The target is a lipocalin-like protein from Sphingobacterium.

Target sequence: MKTRILCTLLIMGAVMIGKAQEKTEDIVGKWTVTKLVQQIPEGKDNPTVRTDSYKTGENVWQILKNGKASNKQKDRKSVKGYYVYVEDGKLYLTHKDAAANELYLLQLKDRQLLMYDVLAHDFDDANGYKSIHYLVKLKE

Starting binder: MSMREVAKRFKEENREALPGVRVKLLPKSPDLYEVQVFVREESLLEAVRRIYRFFREPENMTIYRLSNGKYLIIFLSRER

All structures and binding effects described here come from computation, not experiment.

## Trial 1: Pro30

Mutating binder proline 30 to lysine is predicted to be tolerated, with no real change in affinity. Either residue only grazes target Arg76 from this loop, so the added charge finds no partner. The starting design remains the incumbent, the best so far and the basis for the next trial.

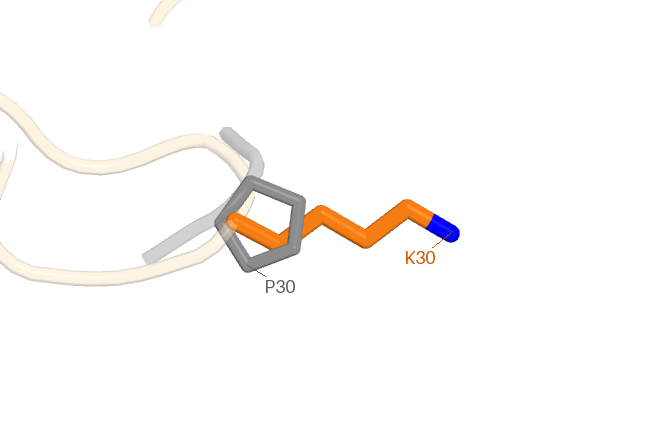
Proline 30 to lysine, with the old side chain gray and the new one orange; target residues, blue when shown, are too distant to appear. Here and below, any dashes link polar atoms that lie close in one sampled model; the description keeps to bonds found in a majority of the models.

## Trial 2: Ser67 and Leu72

Together, serine 67 to threonine and leucine 72 to isoleucine leave the modelled interaction about as strong as before. In a binder loop, Thr67 gains a hydrogen bond to target Asp122. In strand 4, Ile72 loses leucine's packing against target Ile40 and only brushes Tyr129. Gain and loss may cancel, and neither mutation is kept.

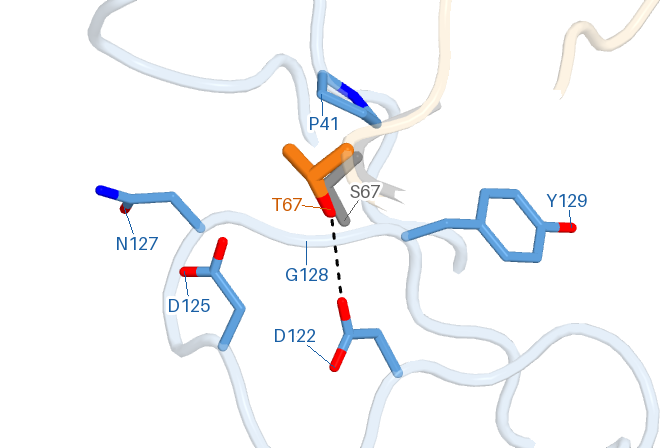
Serine 67 to threonine, near target Pro41, Asp122 and Asp125.

## Trial 3: Lys11 and Pro27

Pairing lysine 11 to tryptophan with proline 27 to glutamine is expected to leave affinity unchanged. In helix 1, a hydrogen bond to the backbone of target Ala100 gives way to packing against Ala99. In strand 1, position 27 loses its faint contacts, while binder Leu26 now meets target Asp52. The incumbent stays.

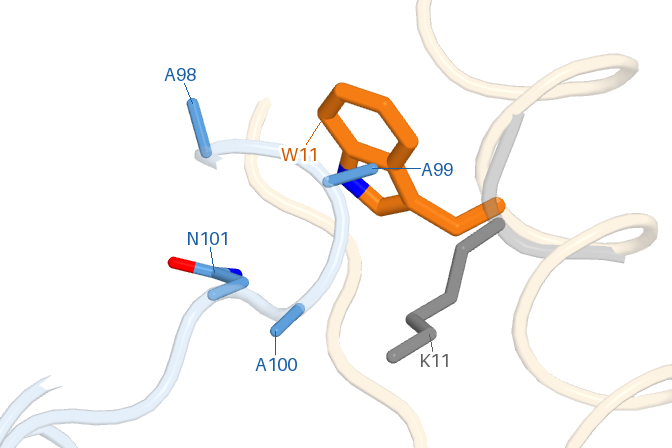
Lysine 11 to tryptophan, beside target Ala99 and Ala100.

## Trial 4: Glu79

Glutamate 79 to histidine is predicted to be neutral. This loop glutamate only skims target Arg76, so there is probably little to lose when histidine makes no lasting contact. The incumbent keeps Glu79.

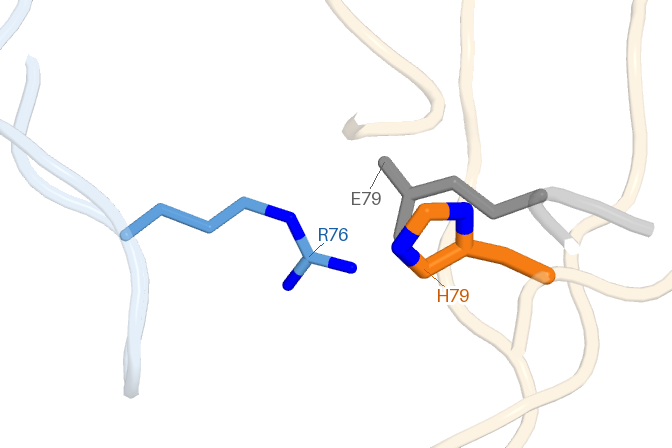
Glutamate 79 to histidine, with target Arg76.

## Trial 5: Asn68

Changing asparagine 68 to leucine makes little difference to predicted binding. A hydrophobic side chain generally helps when it can be buried, but neither residue steadily engages the target from this loop. The mutation is set aside.

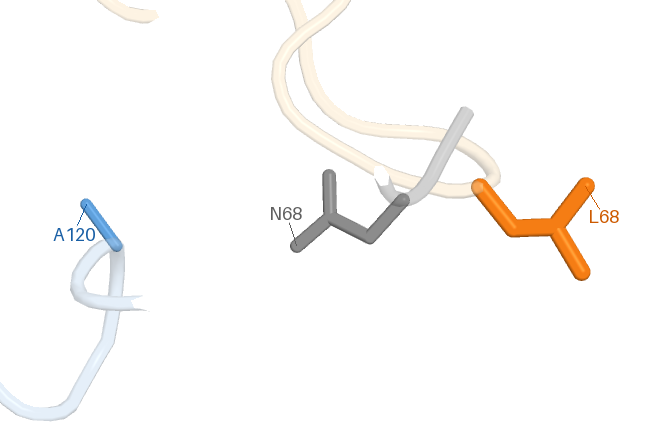
Asparagine 68 to leucine, with target Ala120.

## Trial 6: Glu42

With glutamate 42 to aspartate, the modelled interaction holds steady. The mutation shortens a helix 2 side chain and preserves its charge, and neither version has a persistent target contact. The incumbent is unchanged.

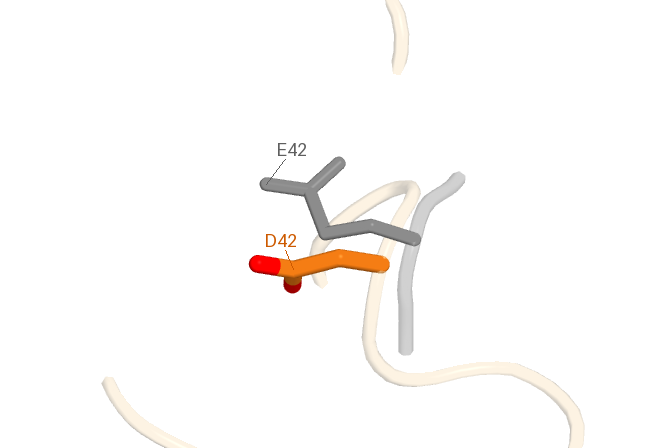
Glutamate 42 to aspartate, with no target residue near enough to show.

## Trial 7: Ser67

Serine 67 to alanine is predicted to be tolerated without benefit. Serine lightly touches target Pro41, Asp122, Asp125 and Gly128, whereas alanine brushes only Asp122. The hydroxyl seems to contribute little in this design, though the incumbent retains it.

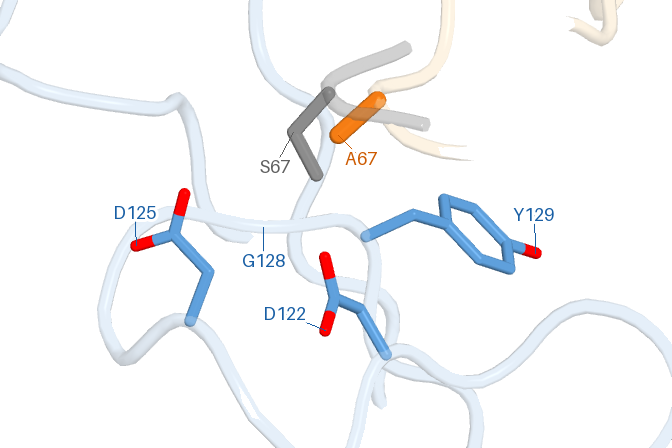
Serine 67 to alanine, near target Asp122, Asp125 and Gly128.

## Trial 8: Arg15

Mutating arginine 15 to threonine is expected to neither enhance nor reduce affinity. This helix 1 position has no stable hold on the target before or after, which may be why losing length and charge matters so little. Arg15 stays in the binder.

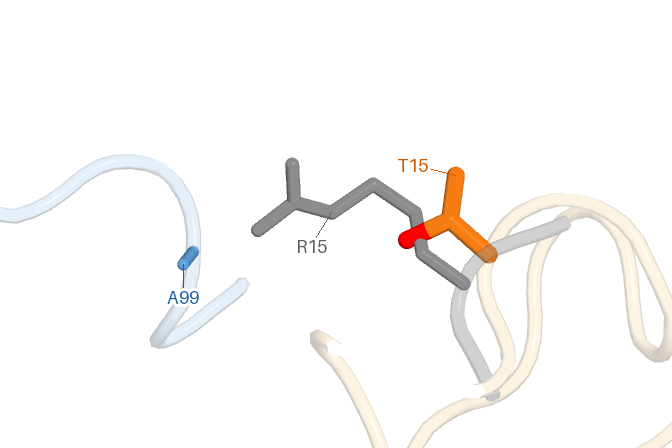
Arginine 15 to threonine, with target Ala99.

## Trial 9: Glu34

Glutamate 34 to arginine is predicted to weaken binding. From strand 2, the glutamate forms a salt bridge with target Arg50, and reversing its charge plausibly turns attraction into repulsion. The mutant cannot be placed reliably on the target, so its contacts are unknown. It is discarded.

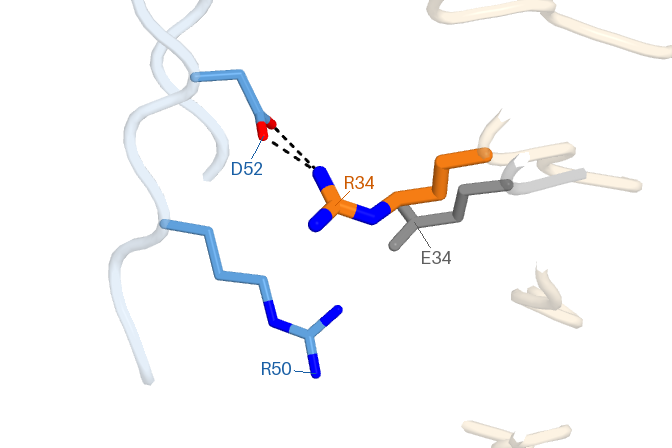
Glutamate 34 to arginine, with target Arg50 and Asp52.

## Trial 10: Arg4

For arginine 4 to leucine, predicted affinity stays about level. Packing at this helix 1 position shifts from target Val79 to Arg76, and binder Glu34 comes near the similarly charged target Asp52. One contact apparently substitutes for another, and the incumbent stands.

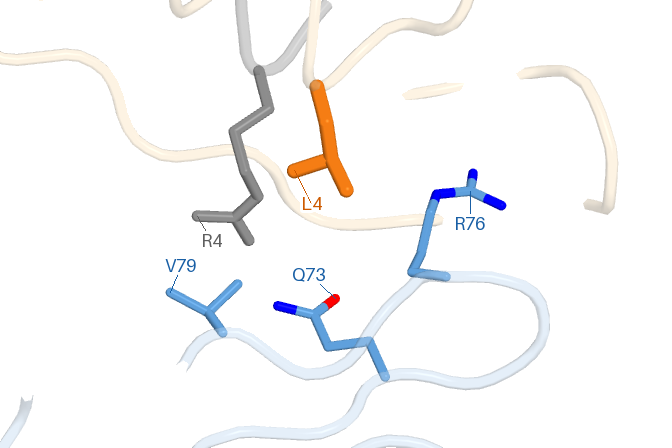
Arginine 4 to leucine, near target Gln73, Arg76 and Val79.

## Trial 11: Lys11

Lysine 11 to leucine is expected to enhance affinity. Lysine's hydrogen bond to the backbone of target Ala100 disappears, and leucine makes only glancing contact with Ala99 and Ala100. These contacts do not explain the gain. Hydrophobicity alone may not either, since tryptophan here, alongside a second mutation, brings no advantage in trial 3. The Leu11 design becomes the incumbent.

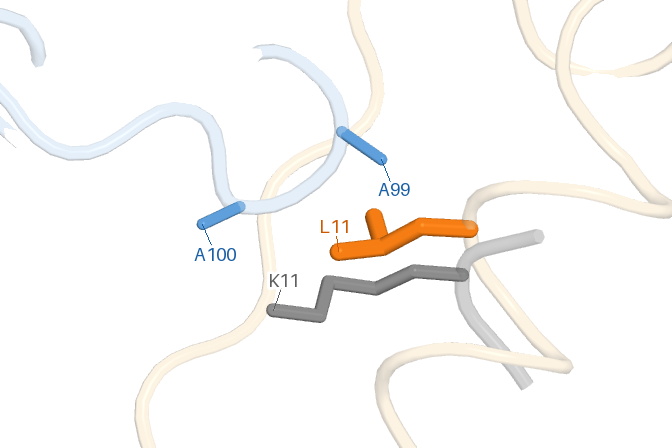
Lysine 11 to leucine, beside target Ala99 and Ala100.

## Trial 12: Lys8

Changing lysine 8 to arginine is predicted to be neutral overall. This helix 1 residue trades a salt bridge with target Asp97 for packing against Ala99. Elsewhere, contacts form with target Phe123 and Asp124, but binder Arg4 leaves target Val79 and binder Arg22 loses its salt bridge to target Asp117. The changes seem to balance, and the mutation is dropped.

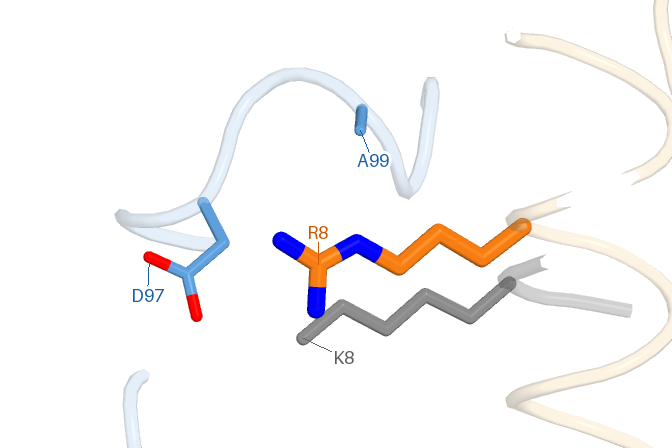
Lysine 8 to arginine, with target Asp97 and Ala99.

## Trial 13: Leu72

Leucine 72 to tyrosine is predicted to be damaging. In the incumbent, this strand 4 leucine rests against target Tyr129. The site may accept an aliphatic side chain, as with isoleucine in trial 2, yet lack room for an aromatic ring. That reading is tentative because the mutant yields no trustworthy bound structure. Leucine is retained.

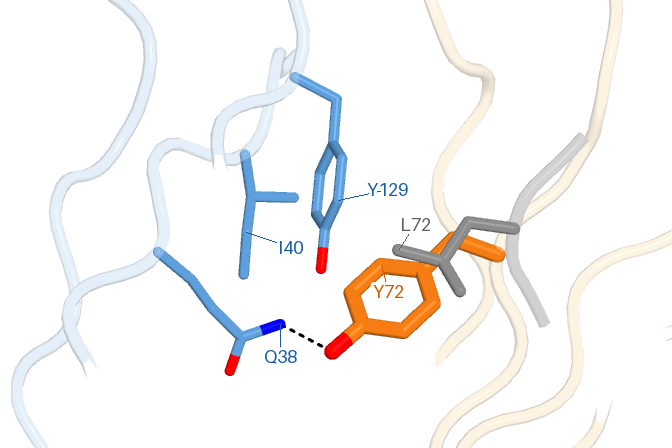
Leucine 72 to tyrosine, near target Gln38, Ile40 and Tyr129.

## Trial 14: Arg22

With arginine 22 to tyrosine, the modelled interaction gets much stronger. From strand 1, arginine forms a salt bridge with target Asp117, hydrogen bonds to the backbone of Asn101, and lies against Asn101 and Leu119. Tyrosine instead hydrogen bonds to Asp117 and packs across Asp117, Leu119 and Ala120.

Tyrosine probably suits this mixed patch because its hydroxyl satisfies the carboxylate while its ring covers the nonpolar neighbours. Binder Ser67 also gains a hydrogen bond to target Asp125. The new incumbent carries Leu11 and Tyr22.

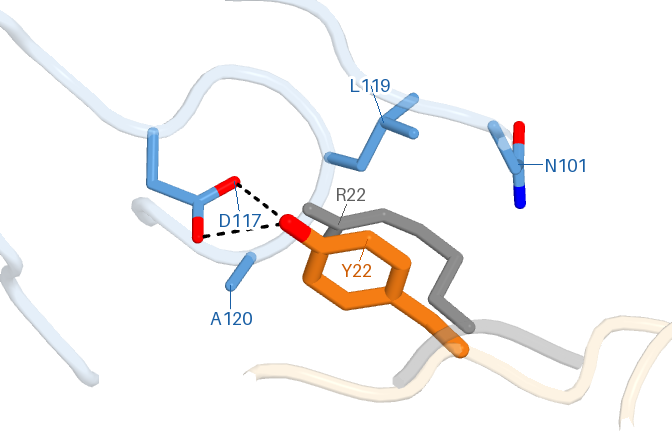
Arginine 22 to tyrosine, among target Asn101, Asp117, Leu119 and Ala120.

## Trial 15: Glu34

Glutamate 34 to tyrosine is expected to reduce affinity. The salt bridge to target Arg50 is lost, and tyrosine establishes nothing lasting in its place. Since both a neutral and a positive replacement fare worse, the negative charge itself appears valuable. The incumbent keeps Glu34.

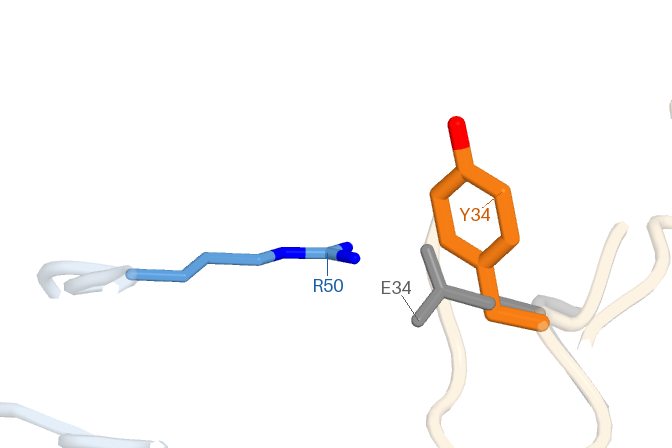
Glutamate 34 to tyrosine, with target Arg50.

## Trial 16: Leu26 and Pro30

Combining leucine 26 to isoleucine with proline 30 to lysine is predicted to strengthen binding. In strand 1, isoleucine sits against target Leu36 as leucine does, and the binder backbone at position 30 keeps the incumbent's hydrogen bond to target Arg76. Binder Pro27 loses its packing against that arginine, so the contacts offer no clear explanation.

Lys30 alone is neutral in trial 1, but on an earlier design, and Ile26 is never tested alone. Credit therefore stays with the pair, and both are kept.

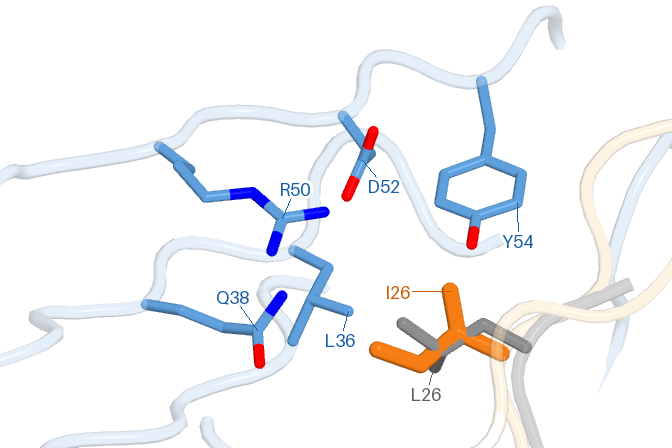
Leucine 26 to isoleucine, near target Leu36, Gln38, Arg50, Asp52 and Tyr54.

## What the predictions favor

The best design carries Leu11, Tyr22, Ile26 and Lys30. It is predicted to bind far more strongly than the start, with a confidently modelled interface.

Final binder: MSMREVAKRFLEENREALPGVYVKLIPKSKDLYEVQVFVREESLLEAVRRIYRFFREPENMTIYRLSNGKYLIIFLSRER

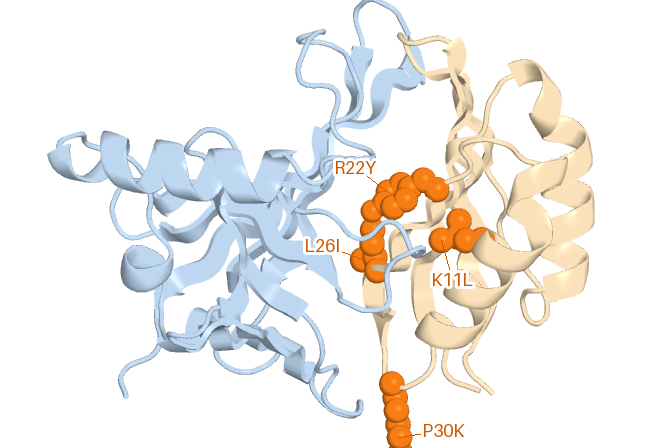
The final complex, with the target pale blue, the binder pale orange and the mutated side chains as orange spheres.

The predictions most clearly favor tyrosine at binder position 22, against target Asp117, Leu119 and Ala120, and an acidic side chain at 34, opposite target Arg50. They also favor leucine at 11, the pairing of Ile26 with Lys30, and a leucine-sized aliphatic residue at 72 beside target Tyr129.

Other contacts persist from start to finish, although no trial tests them directly. Binder Phe38, Tyr64 and Leu66 supply aromatic and aliphatic packing around target Ile40, Pro41, Ala120 and Tyr129. Binder Lys24 and Lys28 offer positive charges to target Asp117 and Asp52, respectively, and binder Gln36 hydrogen bonds to target Gln38.

The models argue against removing or reversing the charge at binder position 34 and against placing a bulky tyrosine at 72. They show no reward for the substitutions tried at 15, 42, 68 and 79, where the binder has little or no contact with the target.